# Side-chain replacements in a nanobody against a GDSL-type esterase/lipase

The target is a GDSL-type esterase/lipase family protein from Actinomycetes.

Target sequence: RYGNSFDKTIRTKTYPAIVKSLRAVHKKAPHARVAILTYPWILPKKTGCFPSMPVAKGDVPYLRNEQATLNSAVVRAAKKTHSVAVNLNGVSNGHDACKKAGVRWIEPVIGGSNPVIVHPNPLGERRMAKQAEKVLHLH

Starting nanobody, numbered sequentially along the chain: EVQLVESGGGLVQAGGSLGLSCSASGLKFSVYAMGWYRQAPGKQREFVARIAGESYTNYADTVKGRFTISRDNAKNTVYLQMNSLKPEDTAVYYCSSEHLLLGPYWGQGTLVTVSS

Backbone model:
């Protein structure tokens, strides 16, 4: 049962917004296949890499669970709107921002002048695209 | 709903000090990095300070040695102690909560005016 403010935000704001966005794409392109990707894992299950990823080690499992909740909402929104979910949970294991270059799919944000934000790197983008091609049966 | 409320802004003479605070609700405060940014009229918002975990801090070069960020996780509050204030520090100061998945949340801002 979800009792924290992140879960409430996902349920009451994020999930409906994803549904609305997917419905808008379907309306604009009624003959297209519509797919949505989850995010790759940004943190490992247990041991993080503070301060490169600014999460204390005791909080890494909490944030990992938050991402699981968000990714579940993406999958459910895809199902509700007859869209295809490209679920990255399996293939992105071992590729979080705490892994070394050449392995990670997400770049850690380190002490920059912008708010802390994570982004897929070029390797991650290629692997996300490969998974989308697989799920959509494209060659 | 995440809310960040800044307080402590005001008018202060150059060379003076001012303490800002930001009260957070609607999030698990201790998990997220907290930051301060500022925006002077006609300029872009700029980074001032960030605190991650209990004590890992980063500062903009323009404020190092003069400003100190701290947090009290029991009170869900982040602080910015500003010393040796200069007229160039005049700006609206914004608190941020830097959520890795959903992006940053921003407070409404508090005005700091440093007179010469």
């Amino acid at each position: 049962r979800y009792g924290n403010s992140f879960d409430k935000t996902i349920r009451t704001k994020t999930y409906p917004a994803i549904v609305k966005s997917l419905r808008a794409v379907h309306k604009k392109a009624p003959h297209a296949r519509v797919a949505i990707l989850t995010y790759p894992w940004i943190l490992p299950k247990k041991t993080g890499c503070f301060p490169s990823m600014p999460v204390a080690k005791g909080d890494v499992p909490y944030l990992r669970n938050e991402q699981a909740t968000l990714n579940s909402a993406v999958v459910r929104a895809a199902k509700k709107t007859h869209s295809v979910a490209v679920n990255l949970n399996g293939v992105s294991n071992g590729h979080d921002a705490c892994k070394k270059a050449g392995v990670r799919w997400i770049e850690p944000v380190i002490g920059g002048s912008n708010p802390v934000i994570v982004h897929p790197n070029p390797l991650g983008e290629r692997r996300m695209a490969k998974q989308a091609e697989k799920v959509l049966h494209l060659h | 709903e995440v809310q960040l409320v800044e307080s402590g802004g005001g008018l202060v003479q150059a060379g003076g000090s001012l303490g800002l605070s930001c009260s957070a609700s609607g999030l698990k405060f201790s998990v997220y990095a907290m930051g301060w940014y500022r925006q002077a009229p006609g300029k872009q918002r700029e980074f001032v300070a960030r605190i991650a975990g209990e004590s890992y801090t980063n500062y903009a070069d323009t404020v190092k040695g003069r400003f100190t960020i701290s947090r009290d996780n029991a009170k869900n509050t982040v602080y910015l102690q500003m010393n040796s204030l200069k007229p160039e520090d005049t700006a609206v100061y914004y608190c941020s909560s830097e959520h890795l998945l959903l992006g940053p949340y921003w407070g409404q801002g508090t005005l700091v005016t440093v007179s010469s």

All structures and binding outcomes here are computed predictions rather than measurements.

## Variant 1

Q: What does K28P+A52W+E98A do to the starting binder?

A: The modelled interaction gets weaker. Originally, binder K28 rests against target Y62, binder A52 against target F50 and P54, and binder E98 against target P115 and V116, hydrogen-bonding to the latter's backbone. The variant cannot be placed reliably, so no single replacement can be blamed.

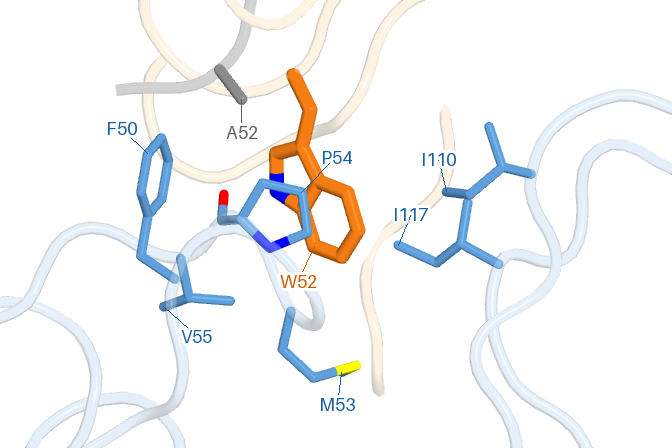
Binder A52W, with the old side chain gray and the new one orange, near target F50, P54 and I110 in blue. Each close-up shows one of several predicted models, with close polar atoms joined by dashes; the text goes by what most predictions agree on, which may be fewer bonds.

## Variant 2

Q: How does L27D+L101Y fare?

A: It is predicted to be advantageous and becomes the parent sequence. In CDR1, L27 has no stable partner, whereas D27 meets target N4 and hydrogen-bonds to target S5. In CDR3, Y101 keeps leucine's contacts with target F6, I42, E66 and Q67, adds L63 and L70, and hydrogen-bonds to the L63 backbone. Either new polar group could contribute.

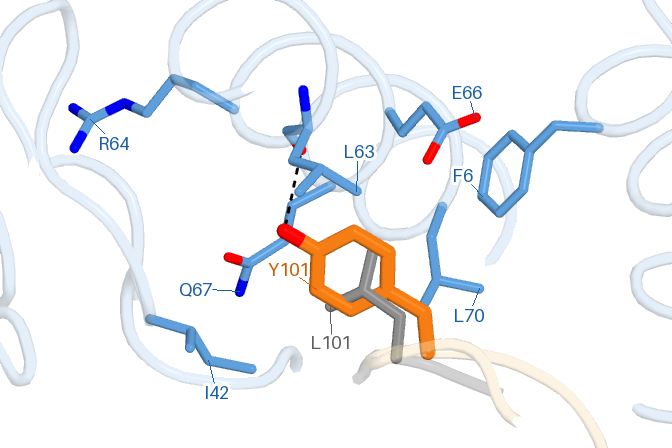
Binder L101Y among target F6, I42, L63 and L70.

## Variant 3

Q: What follows from Y32T+H99L?

A: The modelled interaction gets much weaker, and no dependable pose emerges. In the parent sequence, Y32 lacks a lasting contact, while H99 lies against target F6 and hydrogen-bonds to target E66. Leucine's side chain cannot form that bond, a plausible cause, though Y32T may also matter.

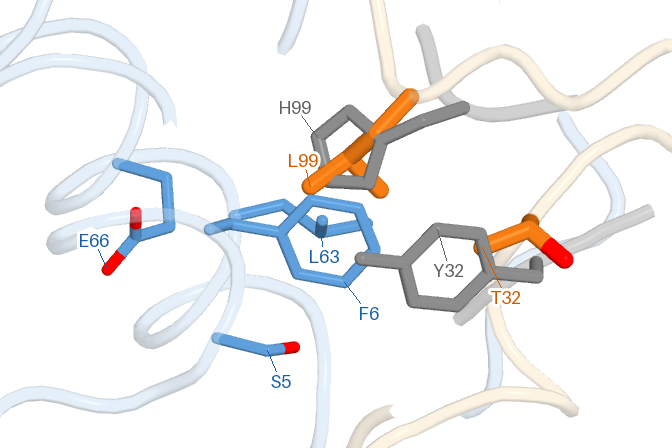
Binder Y32T+H99L with target F6, L63 and E66.

## Variant 4

Q: What is the effect of D27E+L100N?

A: The pair is predicted to be severely damaging. The new contacts are uncertain because the binder's position is unresolved. Longer E27 may misalign the bonds to target S5, while N100 puts a polar amide where leucine touches hydrophobic target L43.

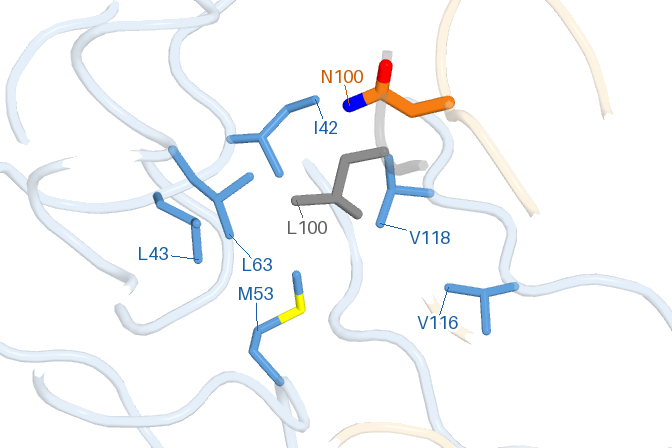
Binder L100N, overlaid on the earlier pose, near target L43, M53 and V116.

## Variant 5

Q: How does D27K+A52E compare with the parent sequence?

A: The modelled interaction gets weaker. Binder K27 loses aspartate's hold on target N4 and S5. In CDR2, E52 still touches target P54, but brings a charge to a nonpolar ring. Either could account for the decline.

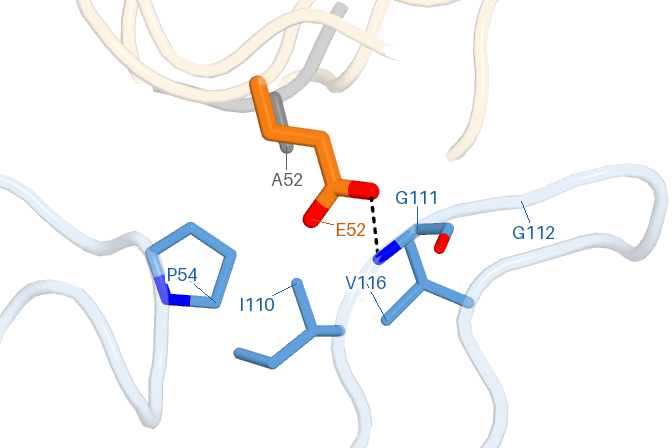
Binder A52E near target P54, I110 and V116.

## Variant 6

Q: What happens with D27L+V31T?

A: This combination is predicted to be damaging. The restored binder L27 merely grazes target Y2, giving up the bonds to target S5. Binder T31 retains target D59 and L63 but loses Y62, and binder E1 releases target T9 and K13. Poorer anchoring around CDR1 seems a likely explanation.

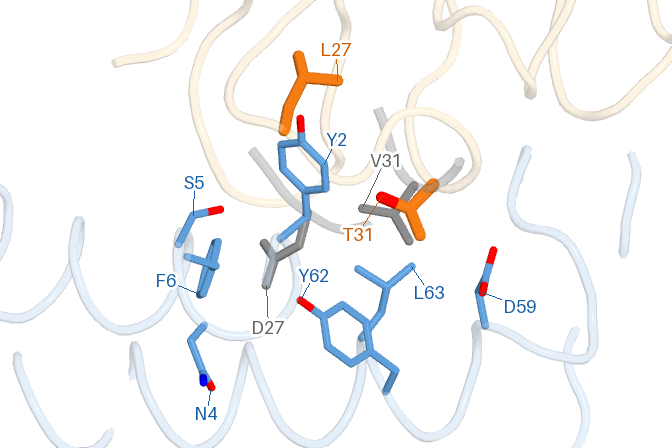
Binder D27L+V31T with target S5, D59, Y62 and L63.

## Variant 7

Q: What does A52W+G53A do?

A: The modelled interaction gets stronger, and both replacements join the parent sequence. Binder W52 extends beyond target P54 to I110 and V116. Binder A53 settles against target V55 and A56, where glycine only skims target P54. Fuller nonpolar packing probably helps. A52W also appears in variant 1, so that loss may reflect its companions or the different background.

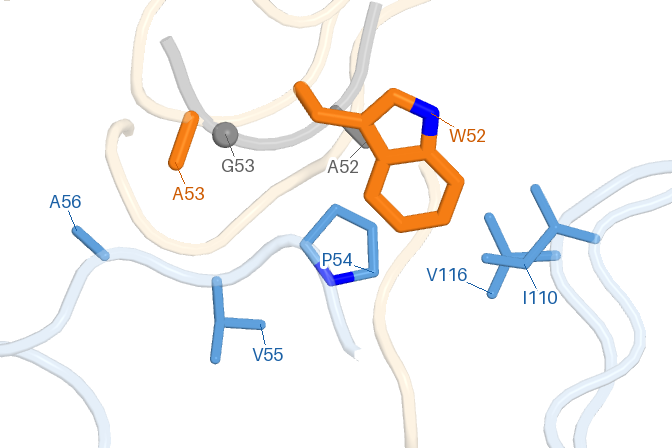
Binder A52W+G53A beside target P54, V55, A56, I110 and V116.

## Variant 8

Q: What comes of V31S+Y101F?

A: It is predicted to be highly damaging. Binder F101 preserves the ring's packing but lacks the hydroxyl for bonding to the backbone of target L63. Binder S31 hydrogen-bonds to target D59 but leaves L63, and binder L100 loses target L43 and M53. A looser grip around target L63 may be responsible, through either replacement.

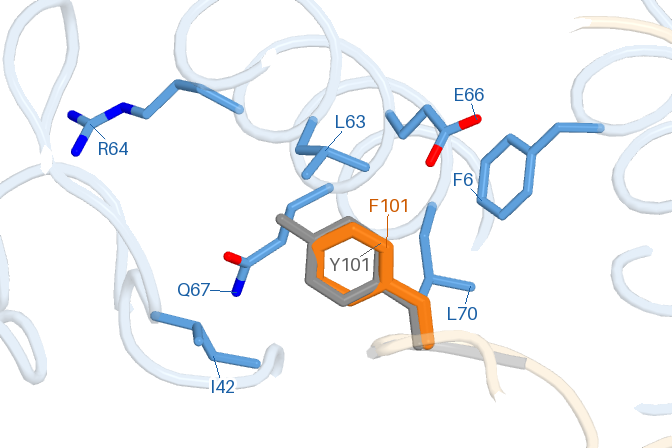
Binder Y101F among target F6, I42, L63 and Q67.

## Variant 9

Q: How does the binder respond to A53M+E54W+H99S?

A: Its modelled interaction gets far weaker. Binder M53 loses target V55 and A56, which binder W54 picks up alongside target F50. Binder S99 hardly reaches target F6 and drops the bond to target E66. As in variant 3, removing histidine may be costly, though CDR2 crowding is also possible.

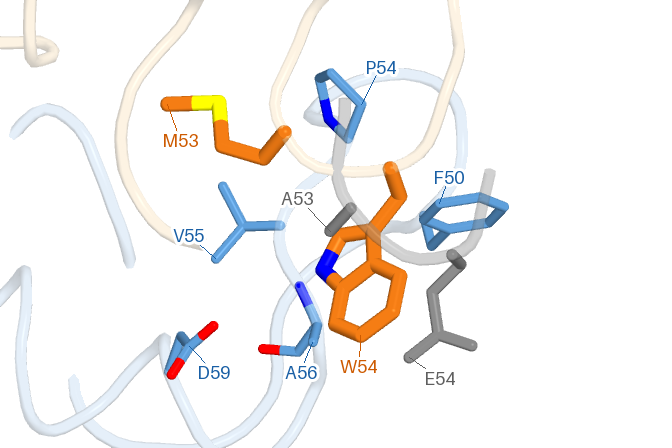
Binder A53M+E54W near target F50, P54, V55 and A56.

## Variant 10

Q: What results from D27W+Y56I?

A: These replacements are predicted to be damaging. Binder W27 bonds to target S5 only through its own backbone. In CDR2, Y56 spans target F50, P51 and P54, while I56 reaches only F50. Aromatic rings stack well on prolines, so both substitutions plausibly sacrifice something useful.

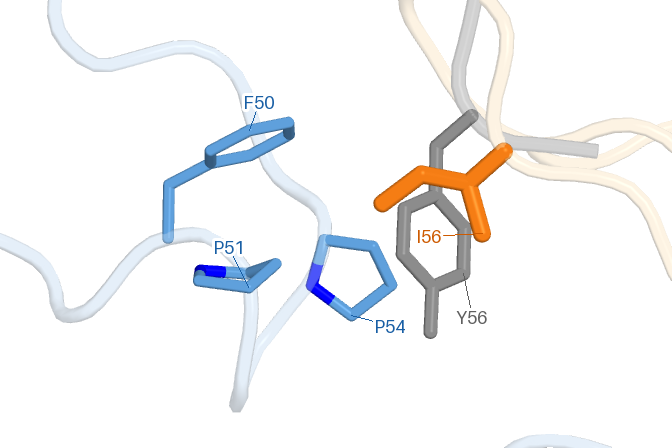
Binder Y56I beside target F50, P51 and P54.

## Variant 11

Q: Where does E54R+Y105N leave the design?

A: It is predicted to be tolerated, with essentially no change, and the parent sequence stays. Binder position 54 touches target F50 with either charge, suggesting that charge matters little there. Binder Y105 only brushes target T9, and N105 has no persistent contact.

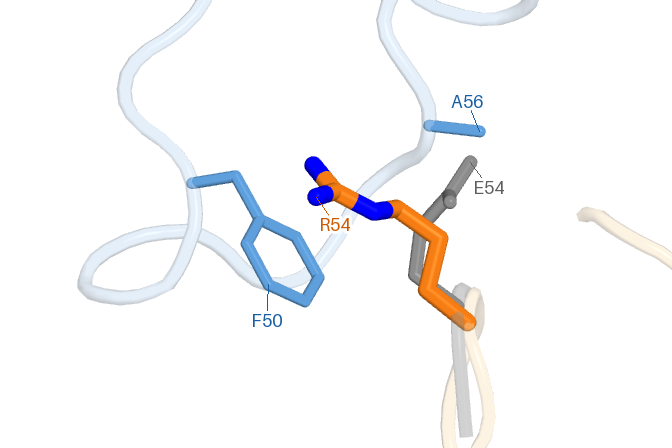
Binder E54R near target F50 and A56.

## Variant 12

Q: How does G26P+Y56S fare?

A: The modelled interaction gets weaker. Binder position 26 remains marginal to target S5. Binder S56 gives up the patch formed by target F50, P51 and P54, and binder A53 loses target V55 and A56. The missing ring is the likelier cause, although proline could also constrain CDR1.

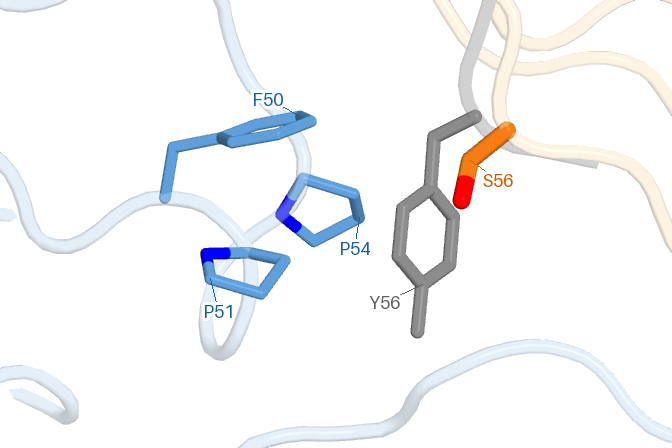
Binder Y56S with target F50, P51 and P54.

## Variant 13

Q: What is the effect of R50T+L102K?

A: The variant is predicted to be very damaging and has no trustworthy placement. In the parent sequence, R50 hydrogen-bonds to the backbone of target G111 and N114, and binder L102 lies against target F6, T9 and I10. Threonine is probably too short for the first role, and lysine too polar for the second.

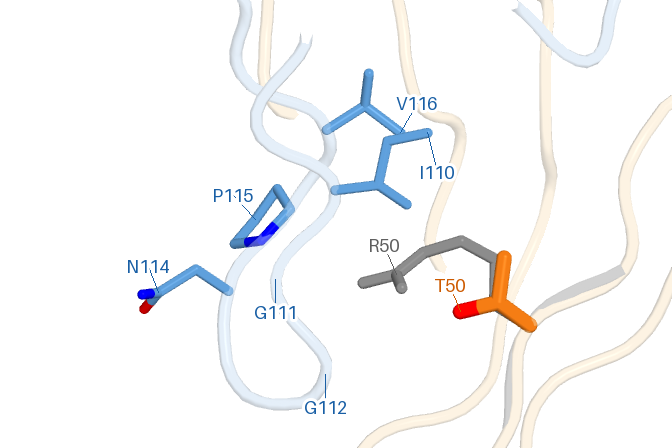
Binder R50T, overlaid on the earlier pose, near target G111, G112 and N114.

## Variant 14

Q: What happens with Y56T+Y105F?

A: The modelled interaction gets much weaker. Binder T56 scarcely meets target F50 and loses P51 and P54, while binder F105 still just brushes target T9. Losing tyrosine at binder position 56 again appears unfavorable, but the contacts do not explain why this drop is larger.

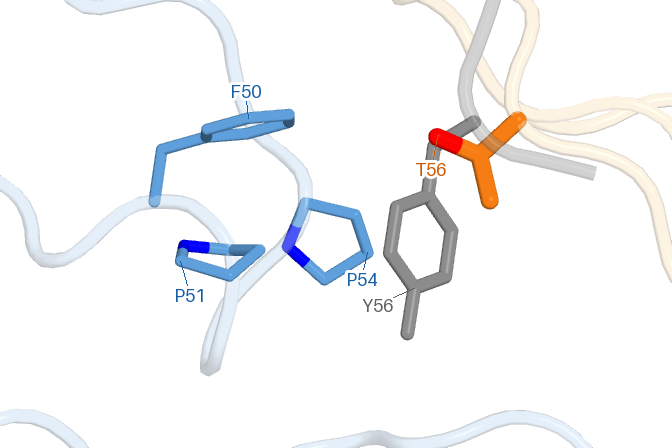
Binder Y56T near target F50, P51 and P54.

## Variant 15

Q: What does G26T+K28R+L100F do?

A: It is predicted to be advantageous, and all three replacements are kept. Binder F100 retains target L43 and M53 and adds V55, L63, V109, V116 and V118, apparently filling a hydrophobic pocket. Binder R28 stays against target Y62 and gains a salt bridge to target D59. Binder T26 only grazes target S5. The packing and the charge pair may both help, but neither is tested alone.

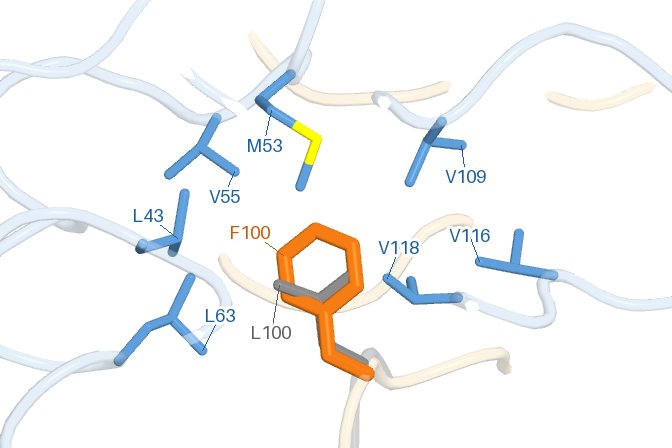
Binder L100F among target L43, M53, V55, L63, V109, V116 and V118.

## The resulting design

Variant 15 is the best overall, carrying G26T+L27D+K28R+A52W+G53A+L100F+L101Y. Its modelled interaction is far stronger than the starting binder's, and its interface is predicted with confidence.

Final sequence: EVQLVESGGGLVQAGGSLGLSCSASTDRFSVYAMGWYRQAPGKQREFVARIWAESYTNYADTVKGRFTISRDNAKNTVYLQMNSLKPEDTAVYYCSSEHFYLGPYWGQGTLVTVSS

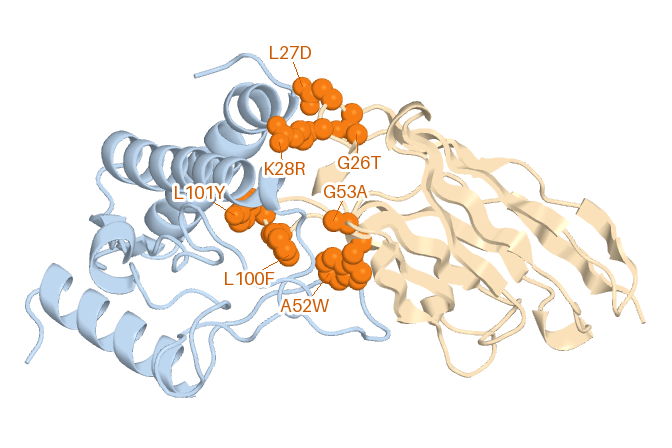
The final complex, with the target pale blue, the binder pale orange and side chains that differ from the start as orange spheres.

## What this target wants from a binder

Because replacements always come in groups, these preferences are inferred. In CDR3, the predictions favor rings: F100 in the hydrophobic pocket, Y101 bonding to the backbone of target L63, and H99 bonding to target E66. Beside them, nonpolar binder L102 covers target F6.

In CDR2, they favor aromatic W52 and Y56 around target P54, small A53 against target V55 and A56, and long R50 donating hydrogen bonds to the target backbone. In CDR1, they favor short, acidic D27 at target S5, basic R28 at target D59, and nonpolar V31 at target Y62 and L63.

Binder positions 54 and 105 appear to allow some variation. The predictions argue against replacing binder D27, R50 or H99, shrinking Y56, removing the Y101 hydroxyl, or putting polar side chains at binder positions 31, 100 and 102.